# Shaping an antibody interface against a DUF4177 protein

The target is a bacterial DUF4177 domain-containing protein.

Target sequence: MRYKVVELSIVTDDNIEEVLNTWTPRGWTFESLHFAMGTGSKRPSMAFLFFVRSRDDTSEAGELLGEEGEL

Starting antibody Fv, numbered sequentially along each chain: VH: EVQLLESGGGLVRPGGSLRLSCAASEFTFSSYYMVWVRQAPGKGLEWVSAISKDGSSTYYADSVKSRFTISRDNSKNTLYLQMNSLRAEDTAVYYCARAETLVPDLFDLWGRGTLVTVSS VL: QSVLTQPPSVSAAPGQKVAVSCSGSSSNIENNEVSWYQQLPGTAPKLLIYDNNKRPSGIPDRFSGSKSGTSATLGITGLQTGDEADYYCGTTGVDAFVLVFGGGTRLTVL

All structures here are computed, and every verdict on binding comes from a prediction of the interface rather than a measurement.

## The heavy-chain loops

Problem: Heavy Leu102, in CDR-H3, has no consistent contact with the target. What does Leu102 to Asn do?

Solution: The variant scores below the starting design, which stays, and its pose is uncertain. No lost contact explains this, though leucine may help hold the loop in shape.

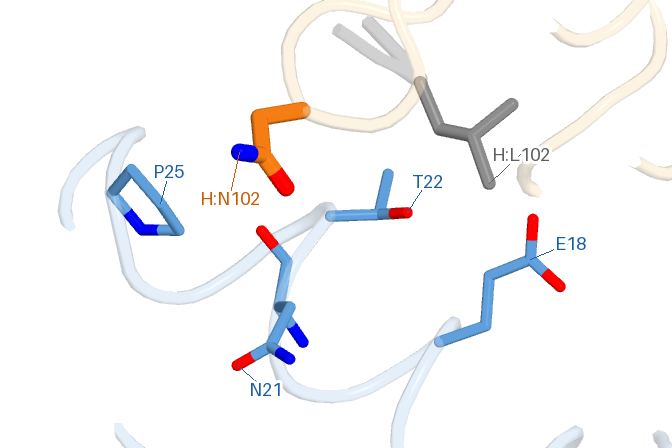
Heavy Leu102 to Asn, with the old side chain gray, the new one orange, and target Glu18, Asn21, Thr22 and Pro25 blue. Throughout, dashed lines are the polar contacts of just the one model drawn; the text counts only contacts that most of the models share.

Problem: Heavy Thr58, in CDR-H2, grazes target Ile10. How does Thr58 to Pro fare?

Solution: The modelled interface improves, and the substitution is kept. Proline also only grazes Ile10, while far away light Ser57 gains a backbone hydrogen bond with target Leu71. Proline restricts the backbone, so it may steady the loop.

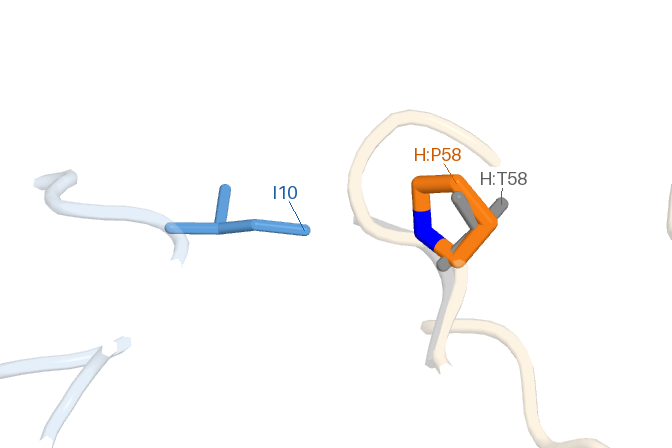
Heavy Thr58 to Pro by target Ile10, with the old binder laid onto the new pose.

## The light chain along the target's first strand

Problem: Light Phe97, in CDR-L3, rests against target Leu8, Asn15 and Glu18. What follows from Phe97 to Ser?

Solution: It ranks far lower than the best design so far, with no reliable pose. A small polar serine probably cannot fill the space the ring occupies between strand and helix.

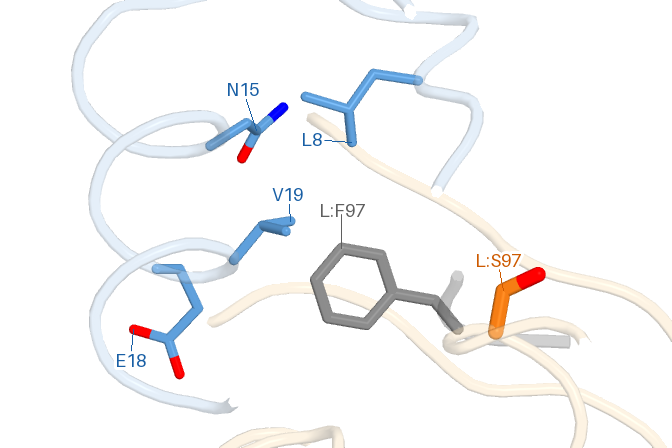
Light Phe97 to Ser, with target Leu8, Asn15, Glu18 and Val19.

Problem: Light Glu30, in CDR-L1, lies against target Arg2 and forms a salt bridge with it. What about Glu30 to Leu?

Solution: The two score about level, and glutamate stays. Leucine still leans on Arg2 and hydrogen-bonds to it through the backbone, so the salt bridge appears replaceable.

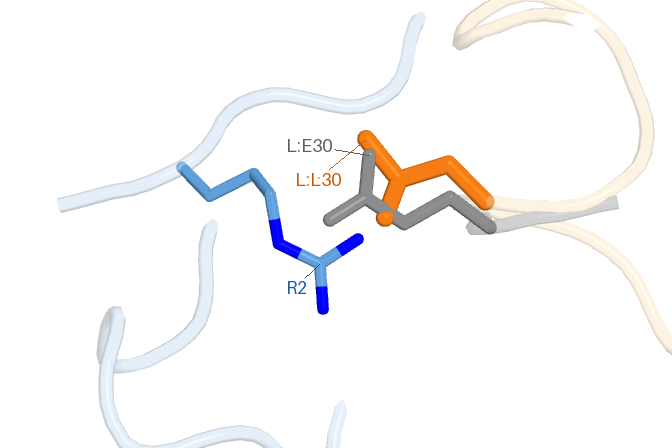
Light Glu30 to Leu beside target Arg2.

Problem: Light Asn31 hydrogen-bonds to the backbone of target Tyr3, bonds to Lys4 through its own backbone, and touches Trp28. What does Asn31 to Gln bring?

Solution: This variant is much less likely to bind, by the model, and cannot be placed with confidence. Glutamine offers the same amide one carbon farther out, which suggests the site needs asparagine's exact reach.

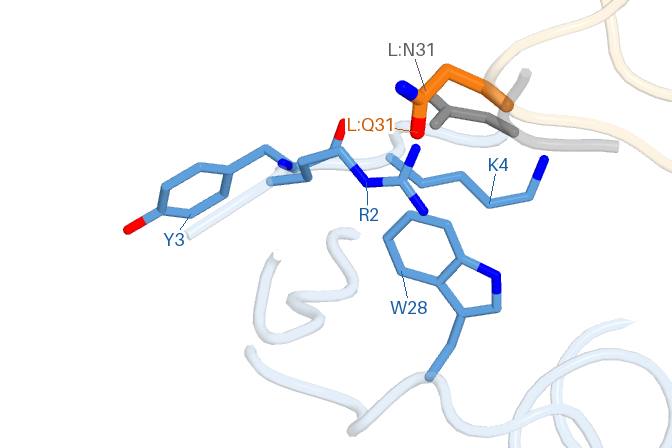
Light Asn31 to Gln, laid onto the earlier design's pose, with target Arg2, Tyr3, Lys4 and Trp28.

## The target's helix and tail

Problem: Heavy Pro104, in CDR-H3, sits against target Arg26. How does Pro104 to Lys compare?

Solution: It scores above the best design so far and takes its place. Lysine lies against target Thr22 and Trp23. Nearby, heavy Thr101 gains a hydrogen bond to target Glu18, and heavy Val103 settles on Glu18 and Val19. Removing proline may free the loop to follow the helix, while lysine's long carbon chain suits the tryptophan ring.

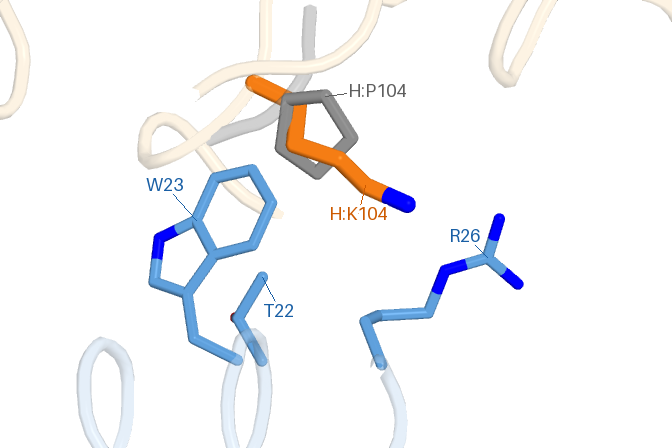
Heavy Pro104 to Lys, with target Thr22, Trp23 and Arg26.

Problem: Light Arg55, in CDR-L2, touches target Gly66 and shares a backbone hydrogen bond with Gly69, both in the C-terminal tail. What happens with Arg55 to Asn?

Solution: The modelled interface deteriorates. The pose moves, asparagine finds no lasting contact, and light Tyr50 and heavy Leu106 lose contacts with the tail. Arginine's length and charge may help keep this acidic segment in place.

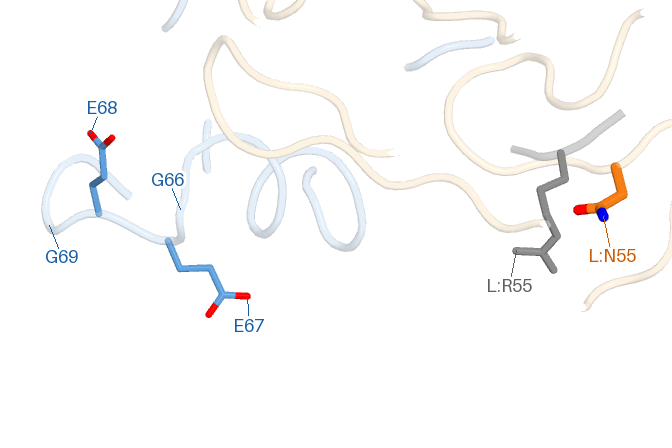
Light Arg55 to Asn, with target Gly66, Glu67, Glu68 and Gly69.

Problem: Heavy Lys104 now rests on target Thr22 and Trp23. Does Lys104 to Arg make a difference?

Solution: The ranking is essentially unchanged, so lysine stays. Arginine keeps those contacts and also reaches target Arg26, where extra packing may be offset by repulsion between positive charges.

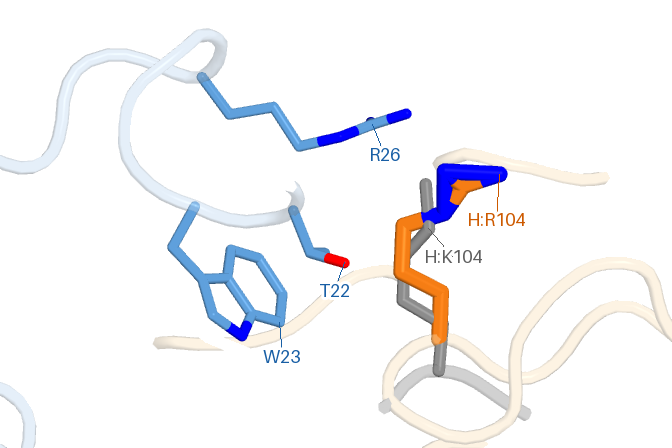
Heavy Lys104 to Arg, with target Thr22, Trp23 and Arg26.

## Around the loops of both chains

Problem: Heavy Ser57, in CDR-H2, contacts target Ile10, and light Asp51, in CDR-L2, brushes target Arg26. What comes of heavy Ser57 to Gly together with light Asp51 to Met?

Solution: The pair scores far below the best design so far and leaves the pose unresolved. Glycine may loosen its loop, and methionine removes a negative charge near Arg26, but their effects cannot be separated.

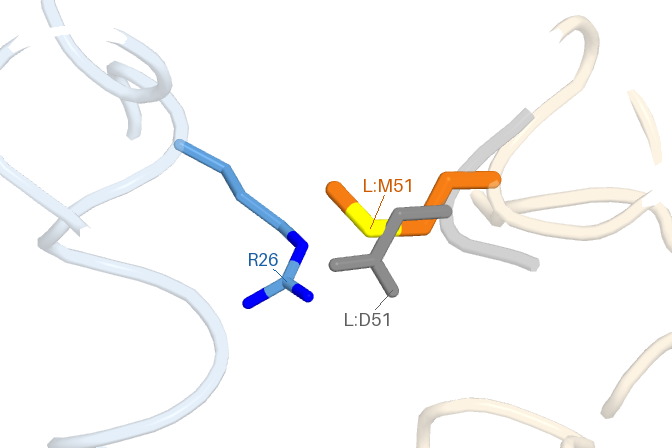
Light Asp51 to Met beside target Arg26.

Problem: Light Asn31 engages target Tyr3, Lys4 and Trp28. Light Ala96, in CDR-L3, pairs its backbone with target Glu7 and touches Leu8. How do Asn31 to Asp and Ala96 to Arg fare together?

Solution: The modelled interface deteriorates sharply, and no dependable pose emerges. Aspartate lacks the amide that donates a hydrogen bond, and arginine may crowd the strand. Either or both could be responsible.

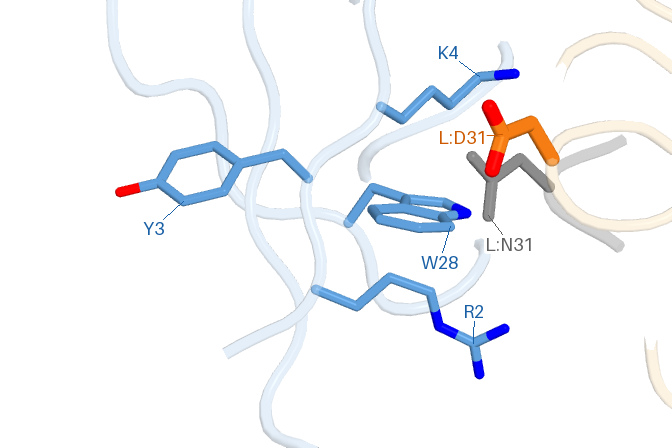
Light Asn31 to Asp, laid onto the earlier design's pose, with target Arg2, Tyr3, Lys4 and Trp28.

Problem: Heavy Leu106, in CDR-H3, nestles against target Leu71. What is the effect of Leu106 to Gly?

Solution: Binding becomes far less likely, by the model, and the placement is uncertain. Glycine has no side chain to offer Leu71, and its flexibility may also unsettle the loop.

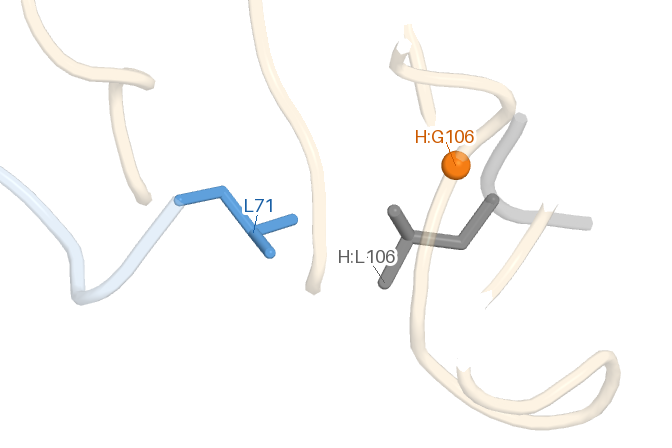
Heavy Leu106 to Gly, laid onto the earlier design's pose, with target Leu71.

Problem: Heavy Tyr59, in CDR-H2, touches target Ile10 and hydrogen-bonds to Asn15. Light Lys54, in CDR-L2, touches target Gly69 and sits near the like-charged Arg26. Where do heavy Tyr59 to Ile and light Lys54 to Ala land together?

Solution: They rank lower, and neither is kept. Isoleucine retains Ile10 but loses the hydrogen bond, while alanine has no stable contact. The pose shifts, and heavy Leu106 and light Tyr50 lose tail contacts. A looser tail is a plausible cause, though neither substitution is tested alone.

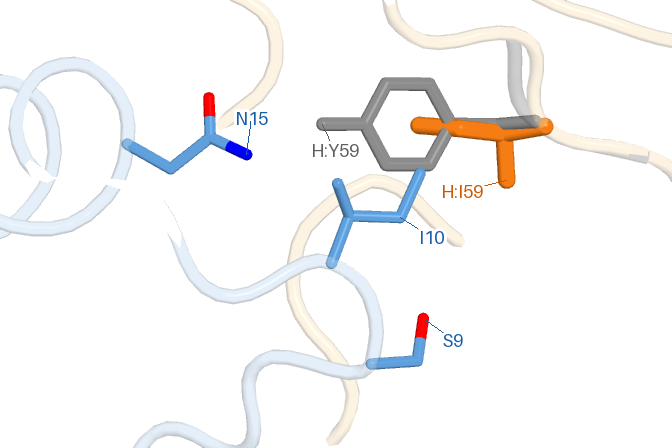
Heavy Tyr59 to Ile, with target Ser9, Ile10 and Asn15.

## The light-chain framework and the tail

Problem: Light Tyr50, a framework residue, lies against target Gly69 and Leu71 and hydrogen-bonds to the backbone of Glu70 and Leu71. What does Tyr50 to Ser do?

Solution: It scores below the best design so far. Serine makes no sustained contact, the pose changes, and heavy Leu106 and light Arg55 and Pro56 also lose tail contacts. A hydroxyl alone seems insufficient without the ring that positions it and supplies a packing surface.

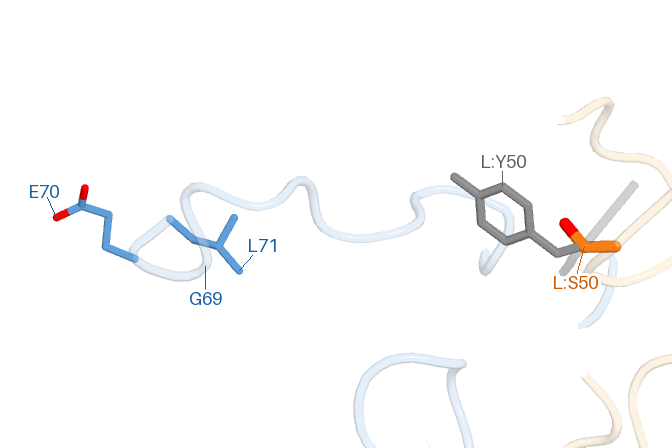
Light Tyr50 to Ser, with target Gly69, Glu70 and Leu71.

## CDR-L3 and the neighboring heavy-chain loops

Problem: Light Ala96 meets target Glu7 backbone to backbone and touches Leu8. How does Ala96 to Lys fare on its own?

Solution: It ranks much lower, with no trustworthy pose. Together with the earlier arginine variant, this suggests that a long, positive side chain fits poorly here, despite the acidic Glu7 nearby.

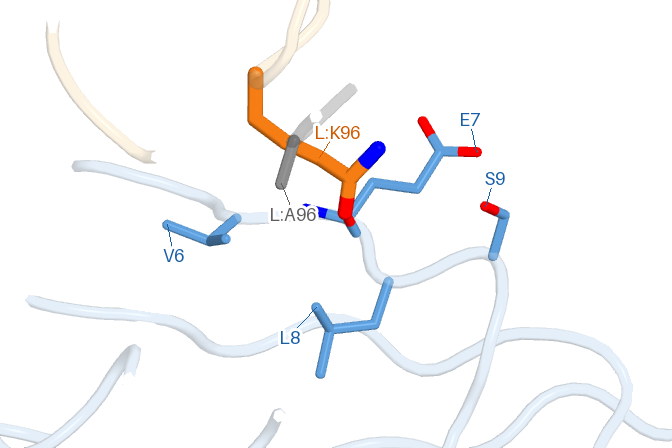
Light Ala96 to Lys, with target Val6, Glu7, Leu8 and Ser9.

Problem: Light Asp95 sits near target Glu7, another negative charge, while heavy Tyr59 touches target Ile10 and bonds to Asn15. What do heavy Tyr59 to Ile and light Asp95 to Lys do together?

Solution: The pair is more likely to bind, by the model, and both are carried forward. Isoleucine just brushes Ile10, lysine just brushes Glu7, and light Asn53 gains hydrogen bonds to the tail. Since Ile59 also appeared in a lower-ranked pair, relief of the repulsion at Glu7 is a reasonable explanation, but Lys95 is never tested alone.

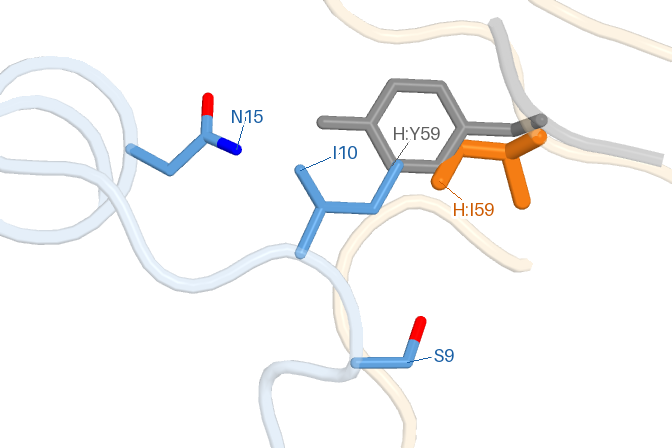
Heavy Tyr59 to Ile, with target Ser9, Ile10 and Asn15.

Problem: Light Val94 packs against target Val5 and shares a backbone hydrogen bond with Glu7. What follows from Val94 to Gly?

Solution: The modelled interface deteriorates. Glycine preserves the backbone bond but loses Val5, so the hydrophobic contact, or valine's preference for a strand shape, probably matters.

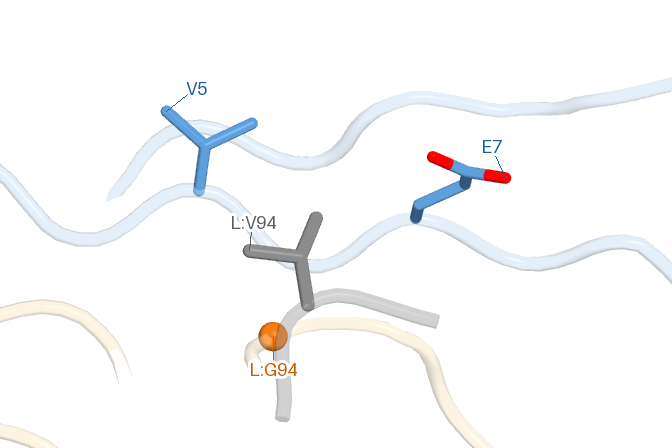
Light Val94 to Gly, with target Val5 and Glu7.

Problem: Heavy Tyr33, in CDR-H1, leans on target Glu18. How does Tyr33 to Gly compare?

Solution: It ranks higher and becomes the best design so far. Glycine has no regular target contact, and light Asn53 loses its recently gained tail bonds, so the contacts do not explain the gain. The ring may have been crowding this spot.

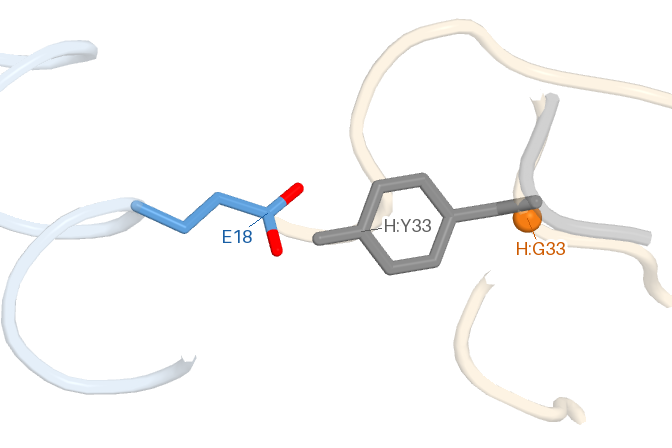
Heavy Tyr33 to Gly beside target Glu18.

Problem: Heavy Ile59 now packs against target Ile10. What does Ile59 to Leu change?

Solution: The variant scores below the best design so far, so isoleucine stays. Leucine only skims target Ser9 and Ile10, and light Lys95 loses its contact with Glu7. The side chains are the same size, so their branching probably makes the difference.

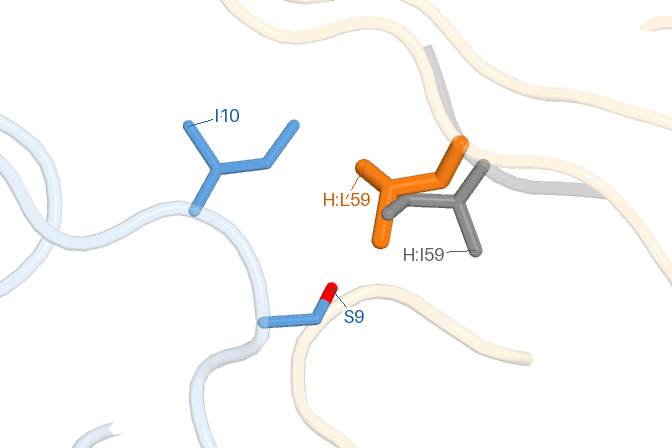
Heavy Ile59 to Leu, with target Ser9 and Ile10.

## The whole interface

The best design overall carries heavy Tyr33 to Gly, Thr58 to Pro, Tyr59 to Ile and Pro104 to Lys, plus light Asp95 to Lys. It ranks far higher than the start, and its interface is predicted with confidence.

Final sequence: VH: EVQLLESGGGLVRPGGSLRLSCAASEFTFSSYGMVWVRQAPGKGLEWVSAISKDGSSPIYADSVKSRFTISRDNSKNTLYLQMNSLRAEDTAVYYCARAETLVKDLFDLWGRGTLVTVSS VL: QSVLTQPPSVSAAPGQKVAVSCSGSSSNIENNEVSWYQQLPGTAPKLLIYDNNKRPSGIPDRFSGSKSGTSATLGITGLQTGDEADYYCGTTGVKAFVLVFGGGTRLTVL

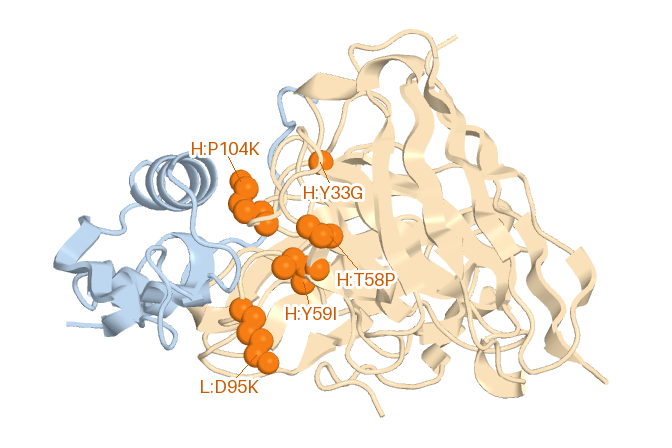
The final complex, with the target pale blue, the binder pale orange, and side chains that differ from the start as orange spheres.

## What this target wants

Along the target's first strand, the predictions favor a close fit: the short amide of light Asn31, hydrophobic Val94, small Ala96 and the ring of Phe97. They disfavor a longer amide at light 31 and long, positive side chains at light 96. Lysine at light 95 is favored over aspartate, though only as tested alongside heavy Ile59. Light 30 accepts glutamate or leucine.

At the target's helix and Ile10 loop, the predictions favor lysine or arginine at heavy 104 against Thr22 and Trp23, glycine over tyrosine at heavy 33, proline at heavy 58, and isoleucine over leucine at heavy 59. Heavy Leu102 is worth keeping despite its lack of steady contact.

For the target's tail, they favor the aromatic ring of light Tyr50, the long, positive light Arg55, and hydrophobic heavy Leu106 against target Leu71. Avoid shortening these side chains, since each such substitution makes the design less likely to bind, by the model.